Designing a minibinder for a bacterial bleomycin resistance protein

Target sequence: MRDFRDAKLMAKVLKQAFADRKTSLSHSQALEIVAAQFGYDQWNILSAKIEADDKAPPMRDGHVGIQPPIPIFRIFDVEKAMEFYCSFLGFTLDWEHRFGDNSPLYCQVSREGMILHLSEHAGDASPGARTFVRVTDAPALQAELAAKNYRYMKPGVQKAPWGLEVEVIDPFNNRITFCQQQGDGQDG

Starting binder: MSQLEILKEEYEQAQRFFKESIEELEEQAKKNPDSDAKGQLEFQKENLKYFKKKYKEYIEQYEAEEAQ

In silico complex, binder last:
Amino acid sequence: MRDFRDAKLMAKVLKQAFADRKTSLSHSQALEIVAAQFGYDQWNILSAKIEADDKAPPMRDGHVGIQPPIPIFRIFDVEKAMEFYCSFLGFTLDWEHRFGDNSPLYCQVSREGMILHLSEHAGDASPGARTFVRVTDAPALQAELAAKNYRYMKPGVQKAPWGLEVEVIDPFNNRITFCQQQGDGQDG
Amino acid sequence: MSQLEILKEEYEQAQRFFKESIEELEEQAKKNPDSDAKGQLEFQKENLKYFKKKYKEYIEQYEAEEAQ
Repeated sequence: MRDFRDAKLMAKVLKQAFADRKTSLSHSQALEIVAAQFGYDQWNILSAKIEADDKAPPMRDGHVGIQPPIPIFRIFDVEKAMEFYCSFLGFTLDWEHRFGDNSPLYCQVSREGMILHLSEHAGDASPGARTFVRVTDAPALQAELAAKNYRYMKPGVQKAPWGLEVEVIDPFNNRITFCQQQGDGQDG
Repeated sequence: MSQLEILKEEYEQAQRFFKESIEELEEQAKKNPDSDAKGQLEFQKENLKYFKKKYKEYIEQYEAEEAQ
């Protein structure tokens, strides 16, 4: 999908398409049409957003730039892992890696902002790992999982002092707690 | 520590964690018979059985490769 940073290119292409059909469209008219397609009333509004985005300050020398952690879970079977993470939990398999055809798998699965690595390599992680993950709507997640009719579990919503939780256990004894945070005294 | 020793320690640790999870779910199923604990208990029992089978296959493969 194109984004607003391509807006000037889009206007140029639009103007040429009209010219190819012997219809005149000014450059400023093309820019206004493109701005409207992105939901802005005027080109100068979209243009200001593009300029603000392009002027983001450069990173300073020596900045580490630490990113969110990626948990590594130990798995013992790829088919069971894909059934649990992809079919049940709705994760996407992003990539796989093996050093050889029959070597242990190392892969990445993700759903929205949650990224996991799954490893068949002994020593990459201990069995029985846990992770805590925030979600916007734990009851909606519970309903989604229940609708999958997964043979082994239909996790419930558990109430804790800090919010609503849905916990799942994978075939390898790894656990994920999905928590919708609710502030103290908010659920009044 | 050799790869075989790592696998054997992993087996003992994982088996202990499965058994602990099963005991916890048995307690939950007794306390709350209408909960999802009974289904999860079946799941974990099947997972432990499968884990033991898979671990035996790993050890046999590793030992066969070392013998070559």

All structures and binding outcomes here are computer predictions, not laboratory measurements.

1. If we swap in F43K+K54L, both in binder helix 2, does the predicted hold on the target change? Result: Yes, the modelled hold is far weaker, so the starting design remains the incumbent, our best so far. F43 rests against target Y152, M153, D170 and P171, and K54 against target F76. The mutant cannot be placed reliably. Putting a charge where a ring fits may be costly, but neither change is tested alone.

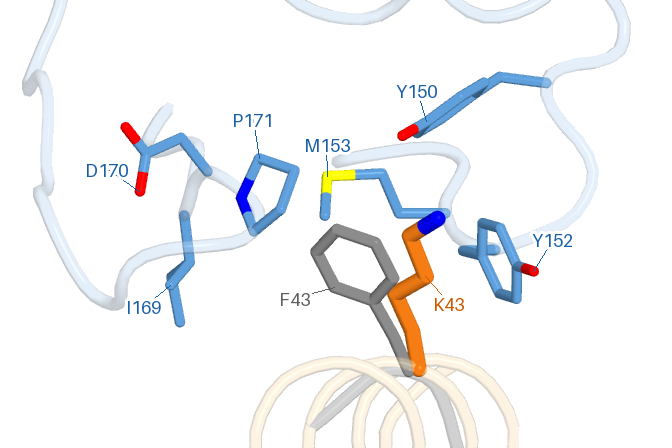
F43K laid onto the earlier design's pose near target Y152, M153, D170 and P171, with the old side chain gray, the new one orange and target residues blue. The close-ups each come from a single predicted structure, whose polar contacts are dashed; some don't hold up in repeat predictions, and the text doesn't count them.

2. Does F43L+E46L, also in helix 2, leave the predicted affinity intact? Result: No, predicted affinity drops. Leucine is smaller than F43 and cannot reproduce E46's salt bridge to target R151 or hydrogen bond to target Y152. The pose is again uncertain, so either loss could be responsible.

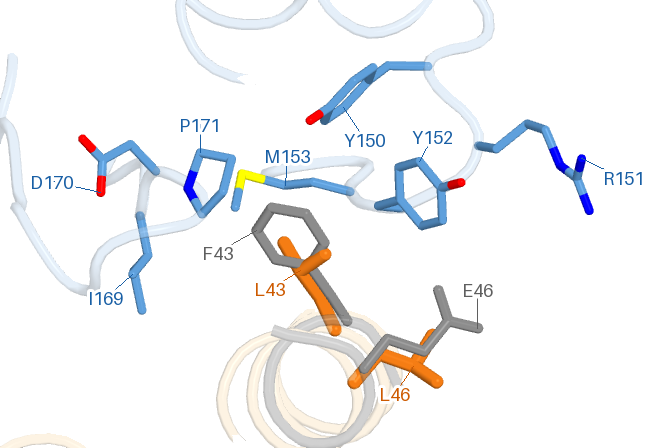
F43L+E46L near target R151, Y152, M153 and P171.

3. True or false: E46W alone would outperform the incumbent in predicted binding. Result: False, it is expected to underperform. The tryptophan leans against K80 in a target helix, giving up the links to target R151 and Y152. An acid seems better suited to this spot than a bulky ring.

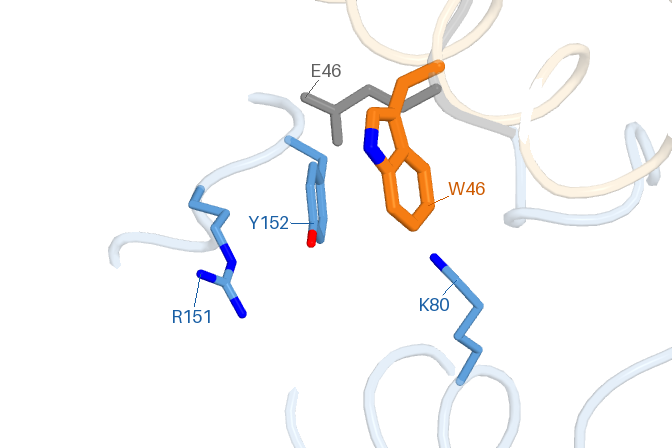
E46W with target K80, R151 and Y152.

4. Does E10M+D36Y improve predicted binding, or is it a liability? Result: It is a severe predicted liability. E10, in helix 1, forms a salt bridge with R74 on a target strand and touches target P127. D36, in helix 2, meets target M153 and K154, hydrogen bonding to the latter's backbone. Both acids go at once and no dependable pose emerges, so the blame cannot be divided.

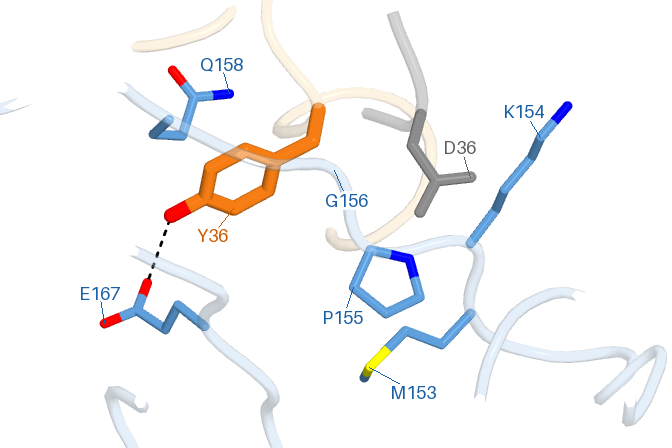
D36Y near target M153, K154, P155 and G156.

5. What does E10D do to the modelled strength of the complex? Result: It weakens it in the prediction. Aspartate keeps the salt bridge to target R74 but loses touch with target P127, while binder S21 gains a hydrogen bond to target N173. Charge alone appears insufficient, and glutamate's extra carbon may provide useful reach.

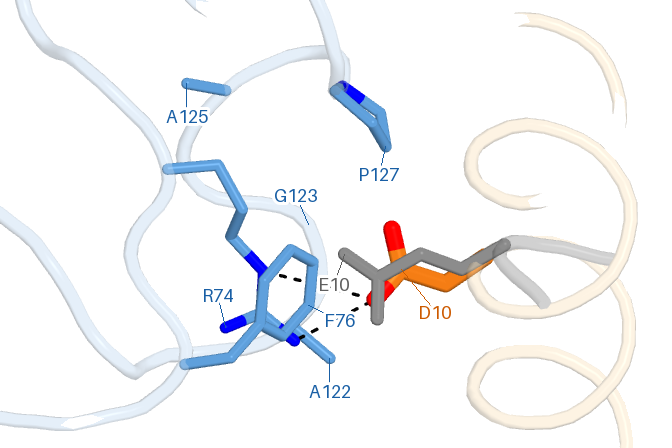
E10D with target R74, A122 and P127.

6. If we swap in E10Q, is the binder expected to hold on any differently? Result: Yes, its predicted hold loosens. Glutamine keeps the length but replaces the salt bridge to target R74 with a hydrogen bond. It shifts from target P127 to A122, bonding to that backbone, and binder L7 loses contact with A122. Together, the two single changes suggest that both charge and length matter.

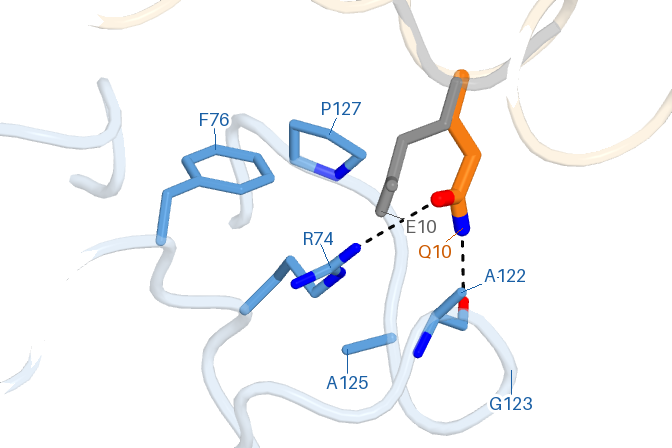
E10Q with target R74, A122 and P127.

7. Does F17K+Y50F leave the predicted affinity as it was? Result: No, predicted affinity rises, and this mutant becomes the incumbent. In helix 1, F17 merely lies against target P127, whereas K17 hydrogen bonds to that loop's backbone and, through its own backbone, to target N173. In helix 2, F50 gives up tyrosine's hydrogen bond to target D77 but stays against D77 and K80. Binder E10 also gains a bond to the backbone of target G123. Lysine may suit the loop's available carbonyl, though the changes share the credit.

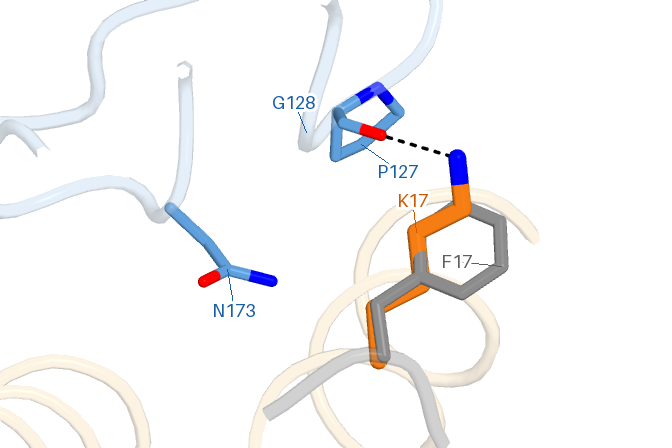
F17K with target P127, G128 and N173.

8. True or false: Q44Y, in helix 2, would beat the incumbent in predicted binding. Result: False, it is predicted to fall short. Tyrosine trades Q44's hydrogen bond to target N173 for contact with I169 on a target strand. Binder F18 and N47 gain contacts with target P171, but F43 loses target M153 and K54 loses a salt bridge to target D77. The ring may be nudging its helix out of place.

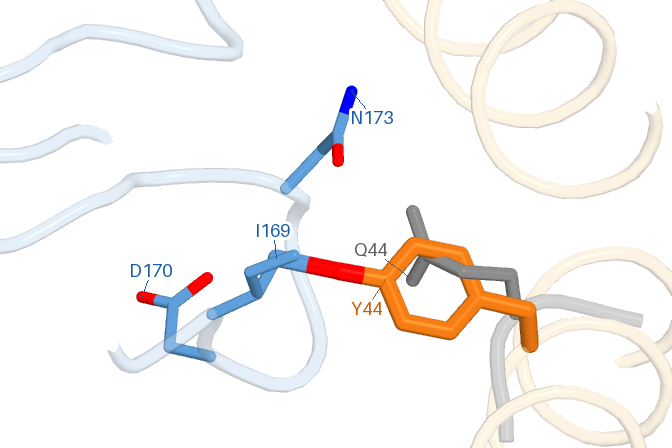
Q44Y with target I169, D170 and N173.

9. Is F18L+F50K a help or a liability for predicted binding? Result: It is a predicted liability. F18, in helix 1, sits against target F172 and N173, while the smaller leucine only grazes P171. K50 keeps its neighbours and adds a salt bridge to target D77, but binder Q44 loses its bond to target N173. The new charge pair apparently cannot cover these losses, if it helps at all.

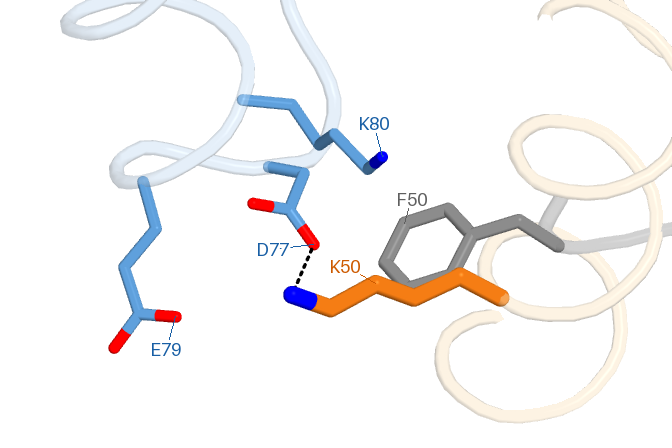
F50K with target D77, E79 and K80.

10. What does S35E+K54V, both in helix 2, do to the computed strength of the complex? Result: It strengthens the predicted complex, giving a new incumbent. Position 35 makes no lasting target contact before or after, and V54 only brushes target F76, abandoning the salt bridge to D77. These contacts do not explain the gain. It may be indirect, since binder Y55 now hydrogen bonds to target R74 and rests on F76, and binder L7 touches target A122.

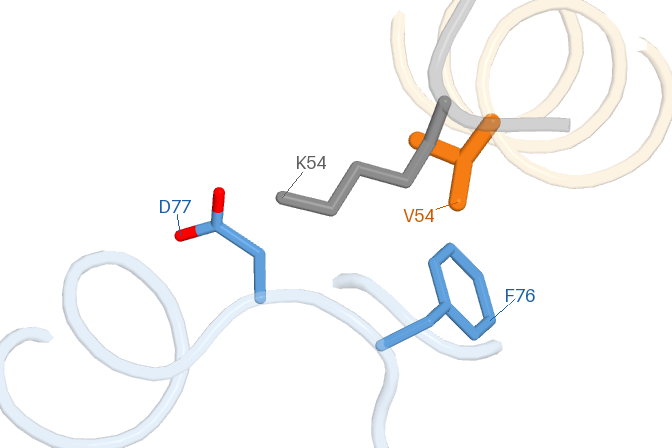
K54V with target F76 and D77.

11. If we swap E10D into this incumbent, does the modelled hold change? Result: Yes, it is predicted to be much weaker. D10 keeps target R74 and A122 but loses P127 and the backbone bond to G123. Binder I6 and L7 also leave target A122, and Y55 loses its bond to target R74. Despite new contacts from binder Q13, A14 and S21, the shorter acid seems to unsettle its surroundings.

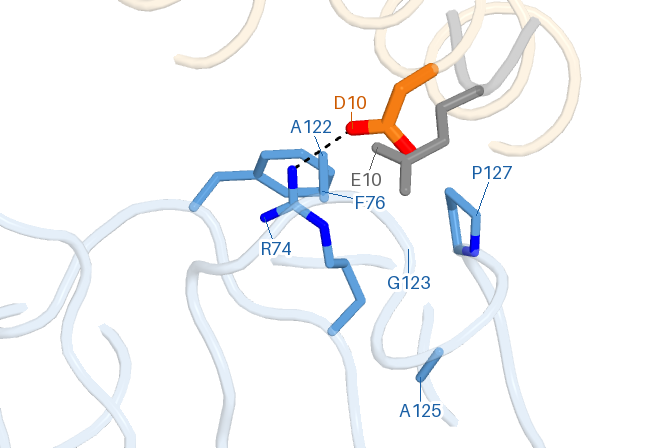
E10D with target R74, A122, G123 and P127.

12. Does A14V+G39D leave the predicted affinity intact? Result: No, predicted affinity falls sharply. V14, in helix 1, adds target F76 to alanine's contact with P127. G39, in helix 2, skims target Y152, and D39 also skims R151 and K154 without forming a salt bridge. Binder E10 loses its bond to target G123. Either larger side chain might crowd a close fit.

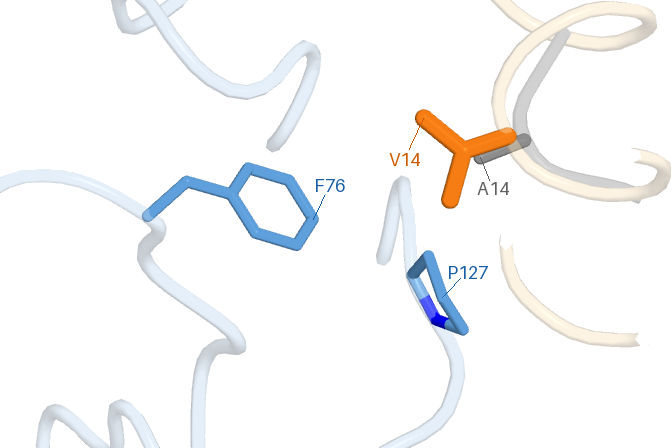
A14V with target F76 and P127.

13. True or false: L25F, in helix 1, would outdo the incumbent in predicted binding. Result: False, it is expected to do worse. L25 has no steady partner, while phenylalanine reaches target I169. However, binder E10 loses its bond to target G123, and S21 switches its hydrogen bond from target R175 to N173. The added hydrophobic contact may come at the expense of polar ones.

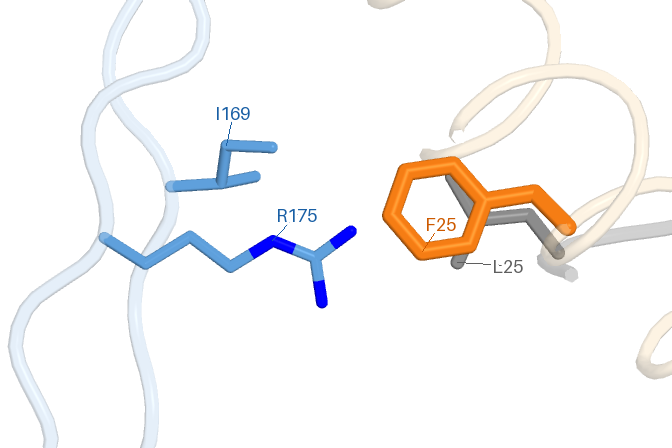
L25F with target I169 and R175.

14. Does F50S+Y55L, both in helix 2, improve predicted binding or hurt it? Result: It hurts predicted binding. F50 here covers target F76, D77 and K80, while serine scarcely reaches the last two. L55 keeps target F76 but has no hydroxyl to bond with R74. Gains by binder Q40 and E42 around target R151 and Y152 seem not to make up for the missing rings.

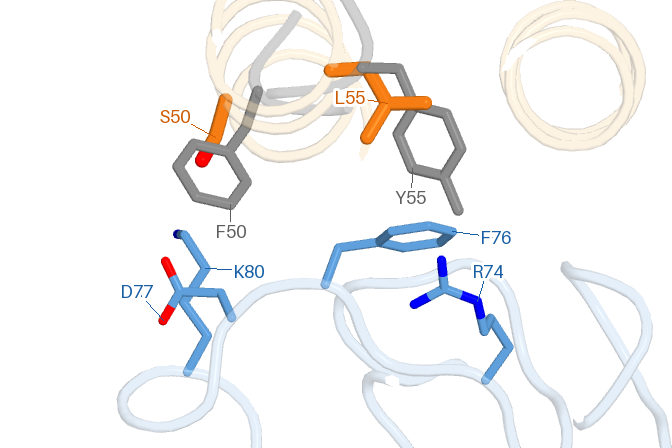
F50S+Y55L with target R74, F76, D77 and K80.

15. What does E10D+F51A do to the modelled strength of the complex? Result: The predicted complex is weaker. D10 keeps target R74 and P127 but loses A122 and G123, and binder L7 also leaves A122. In helix 2, A51 still touches target F76, as the ring did. The drop is milder than with E10D alone on this incumbent, so F51A may not be the problem.

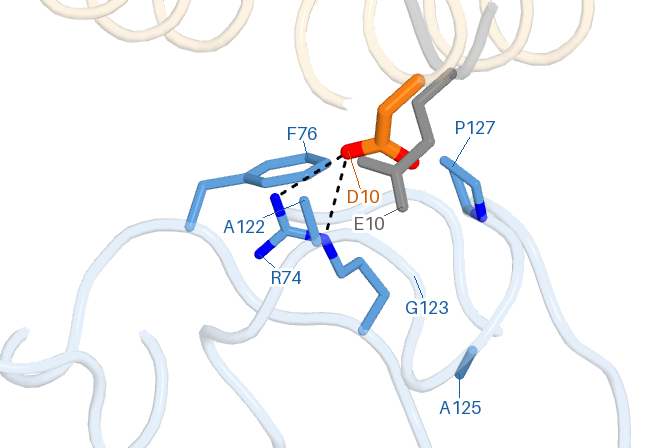
E10D with target R74, A122, G123 and P127.

16. If we swap in Q40K, in helix 2, is the hold predicted to differ? Result: Yes, the predicted hold is tighter, and the mutant takes over as incumbent. Q40 only grazes target Y152 and M153. K40 lies along target M153 and I169, forms a salt bridge with E167 on a strand and hydrogen bonds to its backbone. Binder E35 and D36 gain contacts along target K154 to G156, though K17 loses its bond to target N173. Lysine probably fits because its hydrocarbon stem covers nonpolar residues while its charged tip reaches the acid.

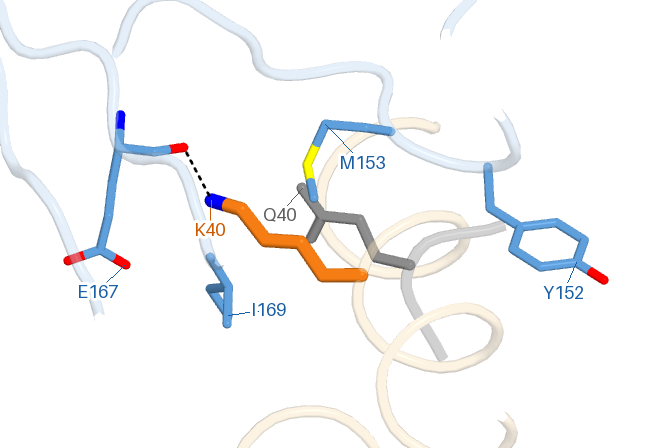
Q40K with target Y152, M153, E167 and I169.

17. Does E10D+F51A leave this incumbent's predicted affinity intact? Result: Yes, predicted affinity is about the same, and the incumbent stays. D10 keeps the salt bridge to target R74 but loses P127, and A51 still meets target F76. Binder F18 now also reaches F76, and K17 regains target N173. These contacts, or the anchor at K40, may cushion a pair of changes that was costly before.

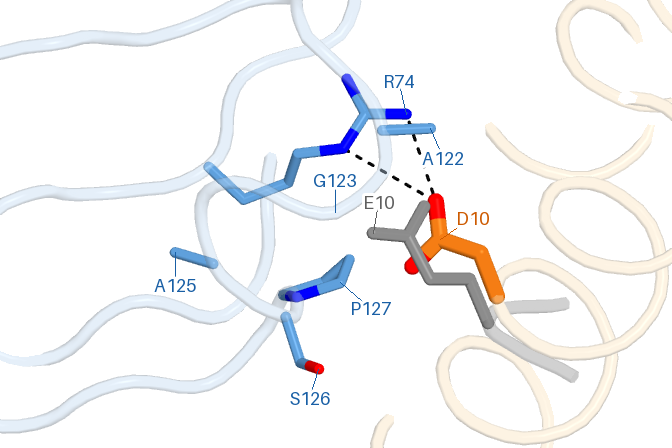
E10D with target R74, A122 and P127.

The best design overall carries F17K+S35E+Q40K+Y50F+K54V. It has a confidently modelled interface and is predicted to bind far better than the start.

Final binder: MSQLEILKEEYEQAQRKFKESIEELEEQAKKNPDEDAKGKLEFQKENLKFFKKVYKEYIEQYEAEEAQ

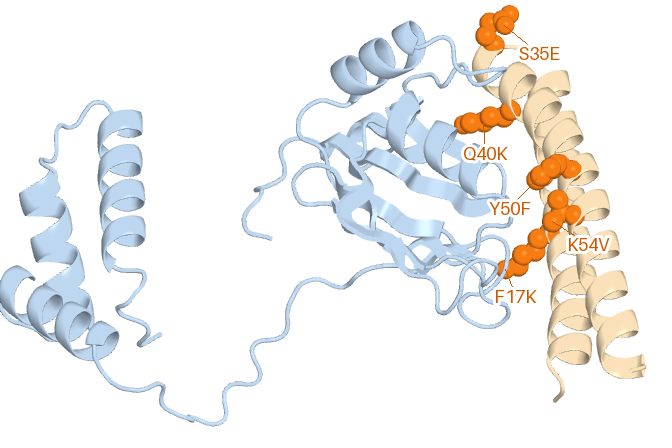
The final complex, with the target pale blue, the binder pale orange and side chains that differ from the start as orange spheres.

What does this target want from a binder? In helix 1, the predictions favor glutamate at 10 for target R74 and P127, and keep a small residue at 14, lysine at 17 for the P127 backbone and a ring at 18 against target F172 and N173. Binder S21 and E24 supply polar partners for target R175.

In helix 2, they favor lysine at 40 for target M153, E167 and I169, an acid at 46 beside target Y152 and glutamine at 44 for target N173. They also keep rings at 43, against target Y150 to M153, D170 and P171, at 50, against target D77 and K80, and at 55, against target R74 and F76. The support for positions 14, 17, 18, 43, 50 and 55 comes only from paired changes, and the ring at 51 may be dispensable.

The predictions discourage neutralizing E10, shortening it (tolerated only alongside K40 and A51), adding large rings at 25, 44 or 46, and enlarging 14 and 39 together. An extra contact is not reliably favored when it displaces existing ones.